# Reading a minibinder interface: ubiquitin-related modifier 1

Target, ubiquitin-related modifier 1 from Yarrowia: MQITVEFSGGLETAFDGNKKHVLDVPEGSSVNWLLHHMVETLMPDHKREEGKNIFLQDESVRPGVLVLINDSDWELEGEDQYILQPRDVIIFASTLHGG

Starting design, a 77-residue minibinder: SEEIVRRVGRRQADALIEEVPRFVGRAESIVRALDRGDFRRAYTSVELLLERHGDELSEKRQIDLRALMRLLAAAAQ

Modelled complex:
């Protein structure tokens, strides 16, 4: 099934600056699965550890990362246990840059 | 003060729901961030809302949300 992932707030640097990714993922995949899939497939091998450090902590997103699932904060959707649906749009944005 | 930012934020969340009811989830998440003092999260959420969906909002709503962003930026420092 097809989903869209978007990055902002500097997180796109972990993905070669590419802000928008259209992905084909297995039905029944969780957001937790997606996090690890993106690390394994979208981060360059030589920068994967650096990319993980700005994106993940303790097997989930870092505390300063906002996650929106179809315009709703993932806190309302079950966080990383949310099961992806066809045409979902998942946004990851760092909140650590100054205003 | 933080209480003023929370009160303004709640008012703007309510106005957002009234104008565009499908944003109730976003409005609720903004209020949750405000209640726990996470003003950077609230700021980023409002910023993304305006960037991705600003053309779905009235000019008044856009102006008021940008004013809220200024309060949030100040409170986050």

The target site combines strand residues (Glu6, Ser8, Val65 to Leu68, Ile91, Ala93 and Ser94), loop residues (Asp71, Ser72, Asp73 and Thr95) and the helical Glu75 and Leu76. The binder faces it with helices 2 and 3.

Every structure and outcome here is a model's prediction, with no experiment behind it. Each variant is made from the incumbent, the best design so far, and compared with it. All replacements are in the binder.

## 1. p.Arg52Met

Problem: Arg52, on binder helix 3, forms a salt bridge with target Glu6 and rests against Ile91. Is predicted binding lower or higher after p.Arg52Met?

Solution: Lower, so the starting design stays. Met52 still touches target Ile91 but offers Glu6 no polar partner, which probably explains the loss.

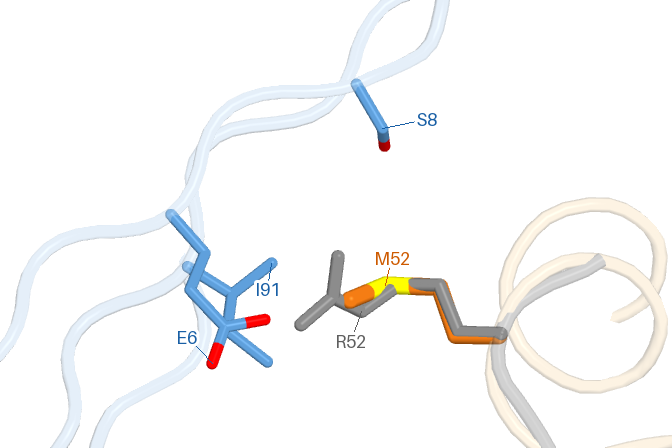
The p.Arg52Met site with target Glu6, Ser8 and Ile91, the old binder laid onto the new pose, showing the old side chain gray, the new one orange and target residues blue. These views use one predicted model apiece and draw its polar contacts as dashes; the text counts only contacts that most of the models share.

## 2. p.Ser29Phe

Problem: Ser29, on binder helix 2, lies against target Asp73. With p.Ser29Phe, would the modelled binder hold on more firmly?

Solution: No, far less firmly, and the variant is dropped. The model finds no reliable pose. A bulky ring may not fit where serine sits so close to the target loop.

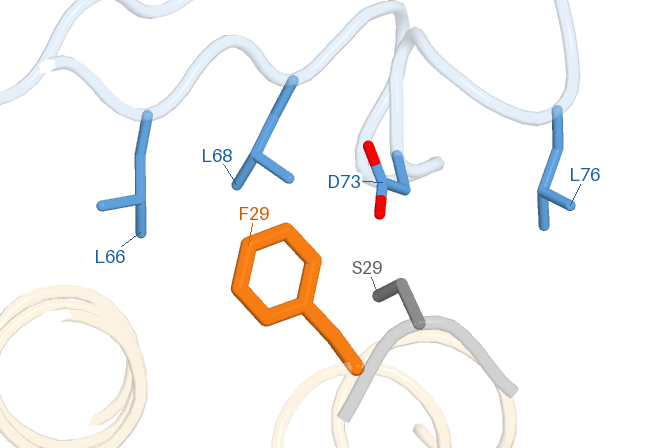
Close-up of p.Ser29Phe with target Leu66, Leu68, Asp73 and Leu76.

## 3. p.Ser29Thr

Problem: Binder Ser29 again starts in contact with target Asp73. Is p.Ser29Thr predicted to strengthen or weaken binding?

Solution: To strengthen it, making this variant the incumbent. Thr29 keeps the contact and hydrogen-bonds to the backbone of target Asp73. Binder Leu48 also reaches target Ile91, although binder Arg26 and His53 each lose a hydrogen bond to target Asp71. Threonine plausibly adds a little packing while remaining small and polar.

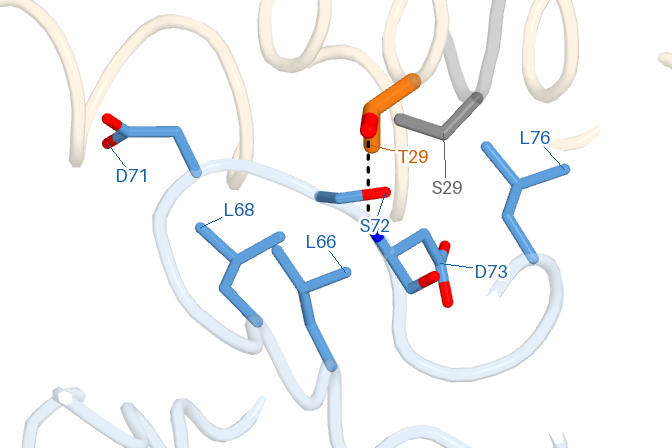
Close-up of p.Ser29Thr with target Leu66, Leu68, Asp71, Ser72, Asp73 and Leu76.

## 4. p.Arg36Val

Problem: Arg36, on binder helix 2, makes a salt bridge with target Glu75. What does p.Arg36Val do to the computed strength of the complex?

Solution: It weakens it, and the incumbent stands. Val36 makes no lasting contact with the target. Short and uncharged, it cannot replace the ion pair, the likely source of the setback.

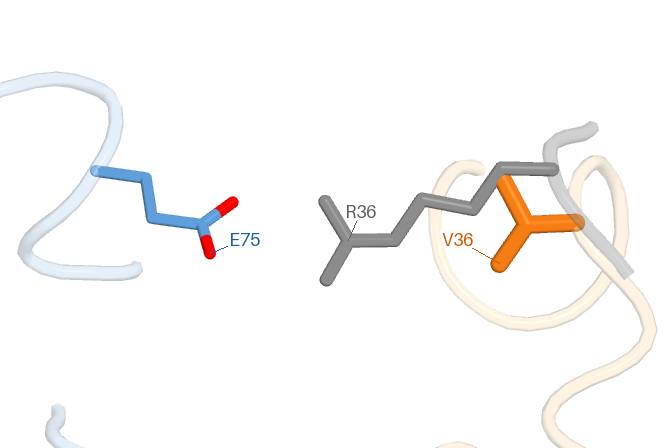
Close-up of p.Arg36Val with target Glu75.

## 5. p.Arg26Tyr

Problem: Arg26, on binder helix 2, meets target Asp71 through packing, a salt bridge and a hydrogen bond between backbones. Would p.Arg26Tyr make the binder better?

Solution: Probably, yes: predicted binding improves, and Tyr26 is carried forward. Its ring lies against target Leu68 and Asp71. Binder Thr44 gains contact with target Ala93, binder Leu48 with target Leu68, and binder Glu51 hydrogen-bonds to target Ser8, while binder Thr29 loses its hydrogen bond. Covering the hydrophobic leucine seems to be worth more than the salt bridge.

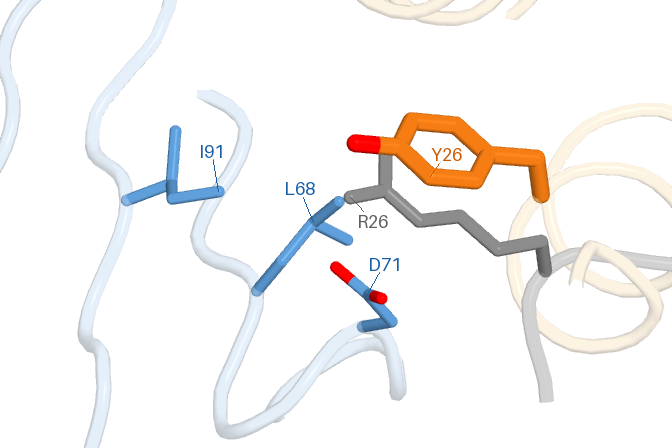
Close-up of p.Arg26Tyr with target Leu68, Asp71 and Ile91.

## 6. p.Arg41His

Problem: Arg41, on binder helix 3, leans on target Leu66 and forms salt bridges with Asp73 and Glu75. Does p.Arg41His compromise predicted recognition of the target?

Solution: Yes, severely, so Arg41 stays. His41 still touches target Leu66 and hydrogen-bonds to Asp73, but the salt bridges are gone. Histidine, shorter and mostly neutral, appears unable to serve this acidic patch.

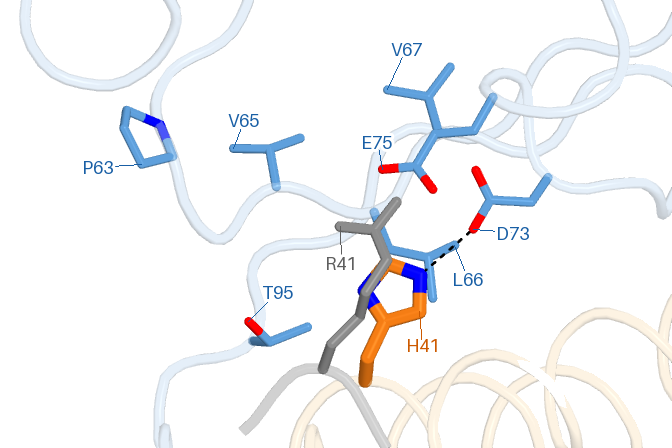
Close-up of p.Arg41His with target residues including Leu66, Asp73, Glu75 and Thr95.

## 7. p.Thr29Arg and p.Arg40Asp

Problem: In the incumbent, binder Thr29 only grazes target Leu66, Leu68 and Asp73, while Arg40, on binder helix 3, brushes target Thr95, Gly98 and Gly99. Is predicted binding lower or higher after p.Thr29Arg with p.Arg40Asp?

Solution: Much lower, and neither is kept. No dependable pose emerges. Crowding at position 29 would agree with the phenylalanine result, but this pairing cannot assign the blame.

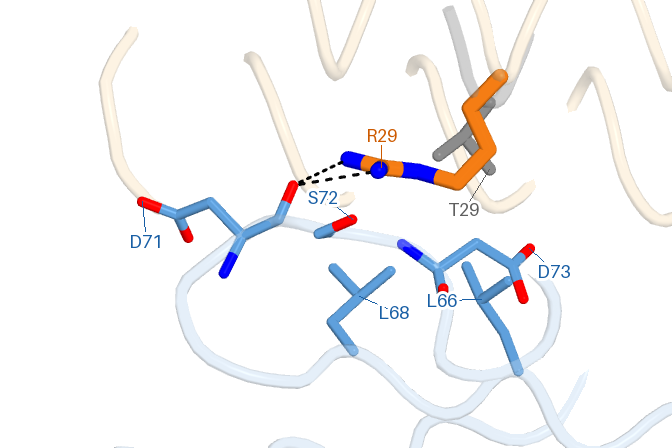
Close-up of p.Thr29Arg with target Leu66, Leu68, Asp71, Ser72 and Asp73.

## 8. p.Arg32Gln and p.Tyr43Phe

Problem: Arg32, on binder helix 2, pairs with target Glu75 and touches Leu76. Tyr43, on binder helix 3, contacts target Thr95. With p.Arg32Gln and p.Tyr43Phe, would the modelled grip be firmer?

Solution: No, looser, and the incumbent remains. Gln32 retains target Leu76 but loses the salt bridge, and Phe43 has no consistent partner. Binder Thr44 and Leu48 also part from target Ala93. Either replacement, or both, could be responsible.

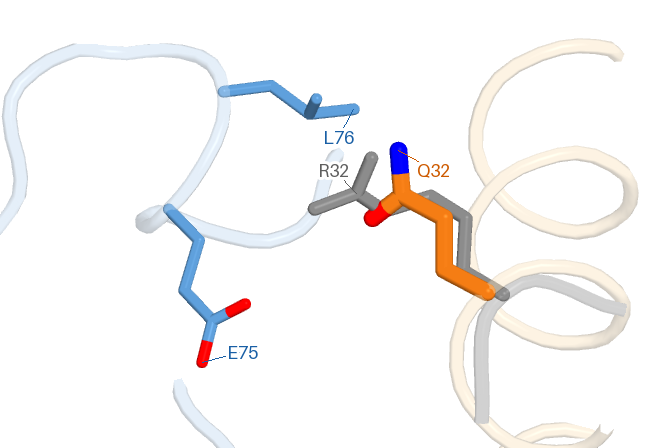
Close-up of p.Arg32Gln with target Glu75 and Leu76.

## 9. p.Arg41Gln

Problem: Binder Arg41 bridges target Asp73 and Glu75 while lying against Leu66. Is p.Arg41Gln predicted to strengthen or weaken binding?

Solution: To weaken it greatly, so the variant is set aside. Gln41 keeps only the contact with target Leu66. Taken with the histidine result, this suggests that the position needs a long, positively charged side chain, and that polarity alone is insufficient.

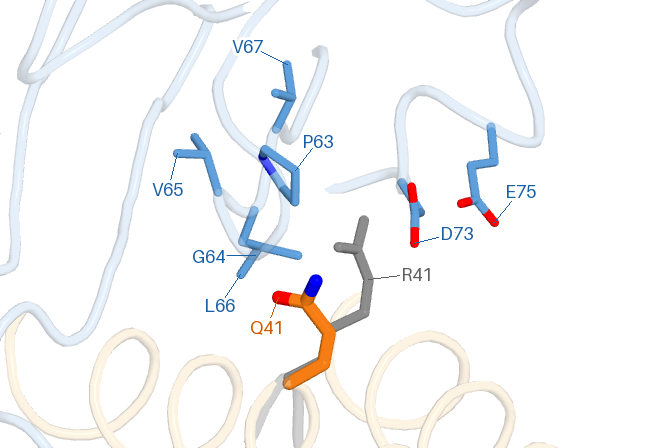
Close-up of p.Arg41Gln with target residues including Leu66, Asp73 and Glu75.

## 10. p.Arg36Met and p.Arg52Lys

Problem: Binder Arg36 pairs with target Glu75, and binder Arg52 pairs with target Glu6 while touching Ile91. What do p.Arg36Met and p.Arg52Lys together do to the computed strength of the complex?

Solution: They weaken it sharply, and both are discarded. Met36 makes no stable target contact. Lys52 preserves the salt bridge to target Glu6 but leaves Ile91, and binder Leu48 slips off target Leu68. Losing Glu75 echoes the valine variant, though the share due to each replacement is unknown.

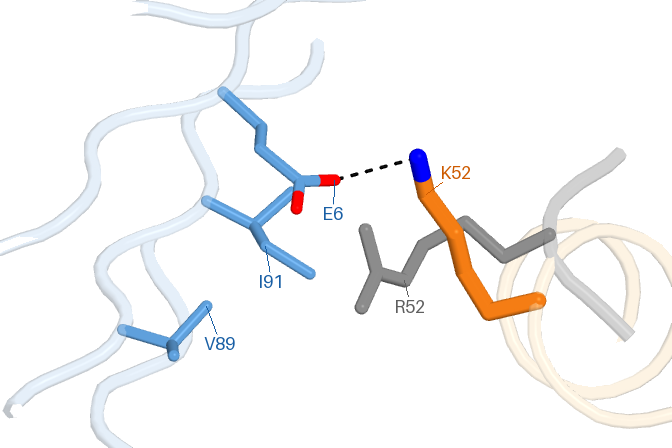
Close-up of p.Arg52Lys with target Glu6, Val89 and Ile91.

## 11. p.Glu51Asp

Problem: Glu51, on binder helix 3, hydrogen-bonds to target Ser8 and forms a salt bridge with Lys19. Would p.Glu51Asp make the binder better?

Solution: Probably not; predicted binding looks unchanged, and Glu51 stays. The shorter Asp51 holds neither partner, so these polar links seem to contribute little, perhaps because water competes for them.

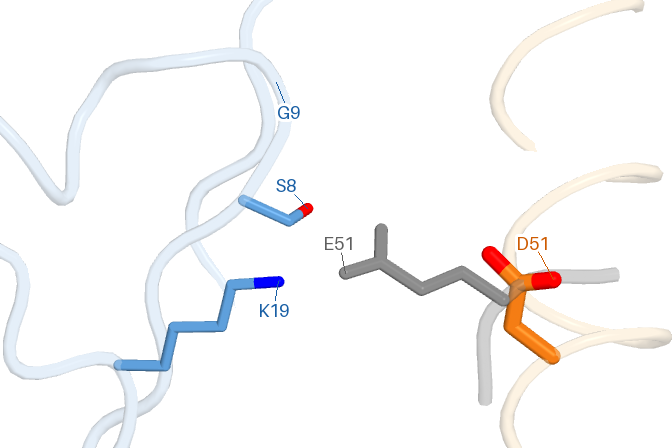
Close-up of p.Glu51Asp with target Ser8, Gly9 and Lys19.

## 12. p.Arg40Asp and p.Tyr43Leu

Problem: Binder Arg40 skims target Thr95, Gly98 and Gly99, and binder Tyr43 rests on target Thr95. Does p.Arg40Asp with p.Tyr43Leu compromise predicted recognition?

Solution: No, it is essentially unaffected, and the incumbent is retained. Both new residues touch target His97, suggesting that the target's tail accommodates different neighbours. Tolerance of Asp40 here also casts suspicion on Arg29 in variant 7.

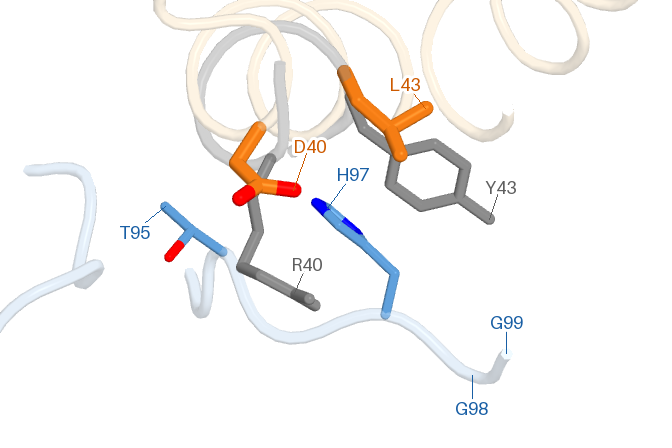
Close-up of p.Arg40Asp and p.Tyr43Leu with target Thr95, His97, Gly98 and Gly99.

## 13. p.Thr44Arg and p.Leu48Gln

Problem: On binder helix 3, Thr44 contacts target Leu66, Ala93 and Ser94 and hydrogen-bonds to Thr95, while Leu48 covers target Leu68, Ile91 and Ala93. Is predicted binding lower or higher after p.Thr44Arg with p.Leu48Gln?

Solution: Far lower, so neither goes forward. The model cannot place the binder with confidence. A large charged residue and a polar amide probably suit this mostly hydrophobic strand surface poorly, but their effects are not separated.

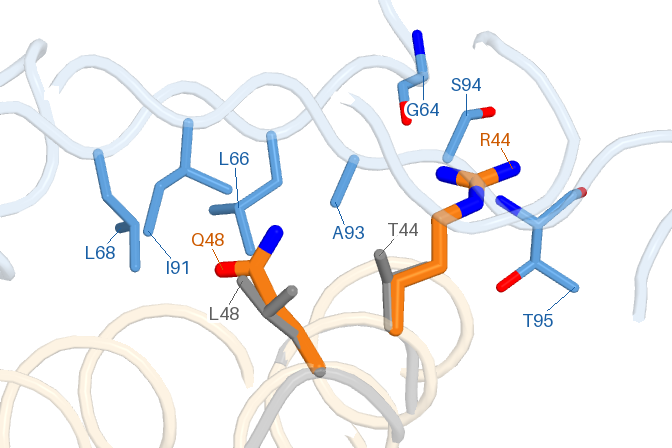
The p.Thr44Arg and p.Leu48Gln variant laid onto the earlier design's pose, with target residues including Leu66, Leu68, Ile91, Ala93 and Thr95.

## 14. p.Arg52His

Problem: Binder Arg52 still has its salt bridge to target Glu6 and its contact with Ile91. With p.Arg52His, would the modelled binder hold on more firmly?

Solution: Yes, and this variant becomes the incumbent. His52 hydrogen-bonds to target Glu6 and lies against Ile91, whereas methionine and lysine each managed only one of these partners. Hydrogen bonds also return from binder Tyr26 and His53 to target Asp71, and from binder Thr29 to target Asp73, although contacts with target Ala93 and Ser8 lapse. The compact ring may let the binder settle more snugly against the target loop.

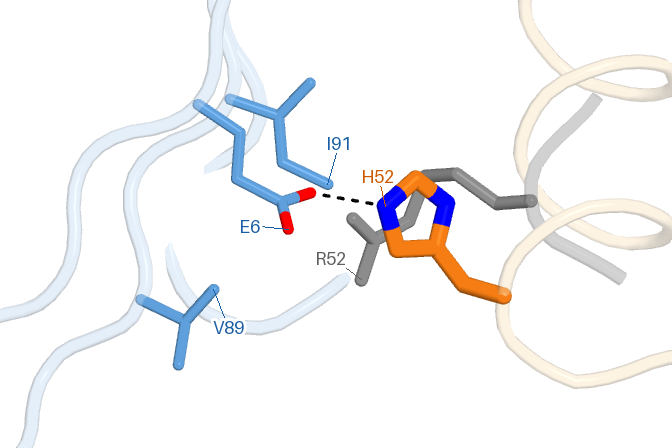
Close-up of p.Arg52His with target Glu6, Val89 and Ile91.

## 15. p.Phe23Leu and p.Arg32Leu

Problem: Phe23, in a binder loop, scarcely reaches target Asp71. Binder Arg32 pairs with target Glu75 and touches Leu76. Are p.Phe23Leu and p.Arg32Leu together predicted to strengthen or weaken binding?

Solution: To strengthen it, and both join the incumbent. Leu23 remains marginal, while Leu32 gives up the salt bridge and nestles against target Asp73 and Leu76. Hydrophobic packing at position 32 is a plausible benefit, though neither replacement is tried alone. The lost salt bridge therefore need not be what hurt variant 8.

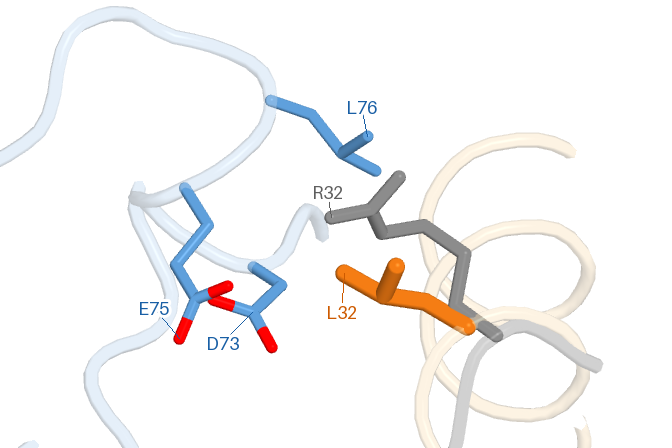
Close-up of p.Arg32Leu with target Asp73, Glu75 and Leu76.

## 16. p.Ser45Tyr

Problem: Ser45, on binder helix 3, has only a glancing contact with target Leu66. What does p.Ser45Tyr do to the computed strength of the complex?

Solution: It weakens it greatly, so Ser45 stays. Tyr45 touches target Leu66, Leu68 and Asp73 and hydrogen-bonds to Asp73, but binder Arg41 loses its salt bridge to target Glu75. The ring may crowd that arginine, costing more than the added contacts repay.

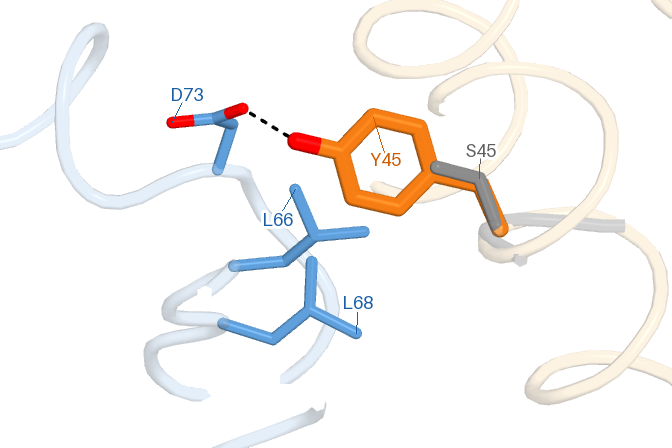
Close-up of p.Ser45Tyr with target Leu66, Leu68 and Asp73.

## The final design

The best design is variant 15, carrying p.Phe23Leu, p.Arg26Tyr, p.Ser29Thr, p.Arg32Leu and p.Arg52His. It is predicted to bind far better than the starting design, with a confidently modelled interface.

Final sequence: SEEIVRRVGRRQADALIEEVPRLVGYAETIVLALDRGDFRRAYTSVELLLEHHGDELSEKRQIDLRALMRLLAAAAQ

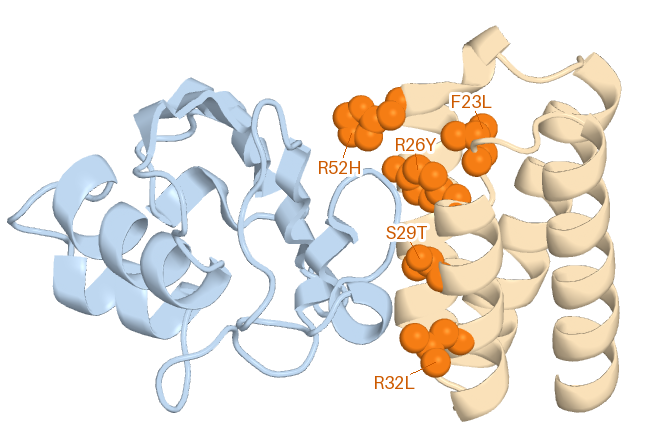
The whole final complex, with the target pale blue, the binder pale orange and side chains that differ from the start as orange spheres.

## What this target wants

The predictions favor hydrophobic cover for the target's strand surface, with selected polar partners around it. Binder Arg41 should span target Asp73 and Glu75, supported by binder Arg36 at Glu75. Binder Thr44 and Leu48 supply compact packing on target Leu66, Thr95 and Ile91.

Along the target loop, the models prefer an aromatic binder Tyr26 over target Leu68 and Asp71, and a small, hydrogen-bonding binder Thr29 beside target Asp73. Binder His53 also hydrogen-bonds to target Asp71, though it is never varied. Binder position 52 does best with histidine, which serves both target Glu6 and Ile91. Binder Leu32 fits against target Leu76, with its benefit seen only alongside Leu23.

On the binder, the predictions argue against bulk at 29 or 45, removing the positive charge at 36 or 41, and placing arginine and glutamine together at 44 and 48. Positions 40, 43 and 51 appear more forgiving.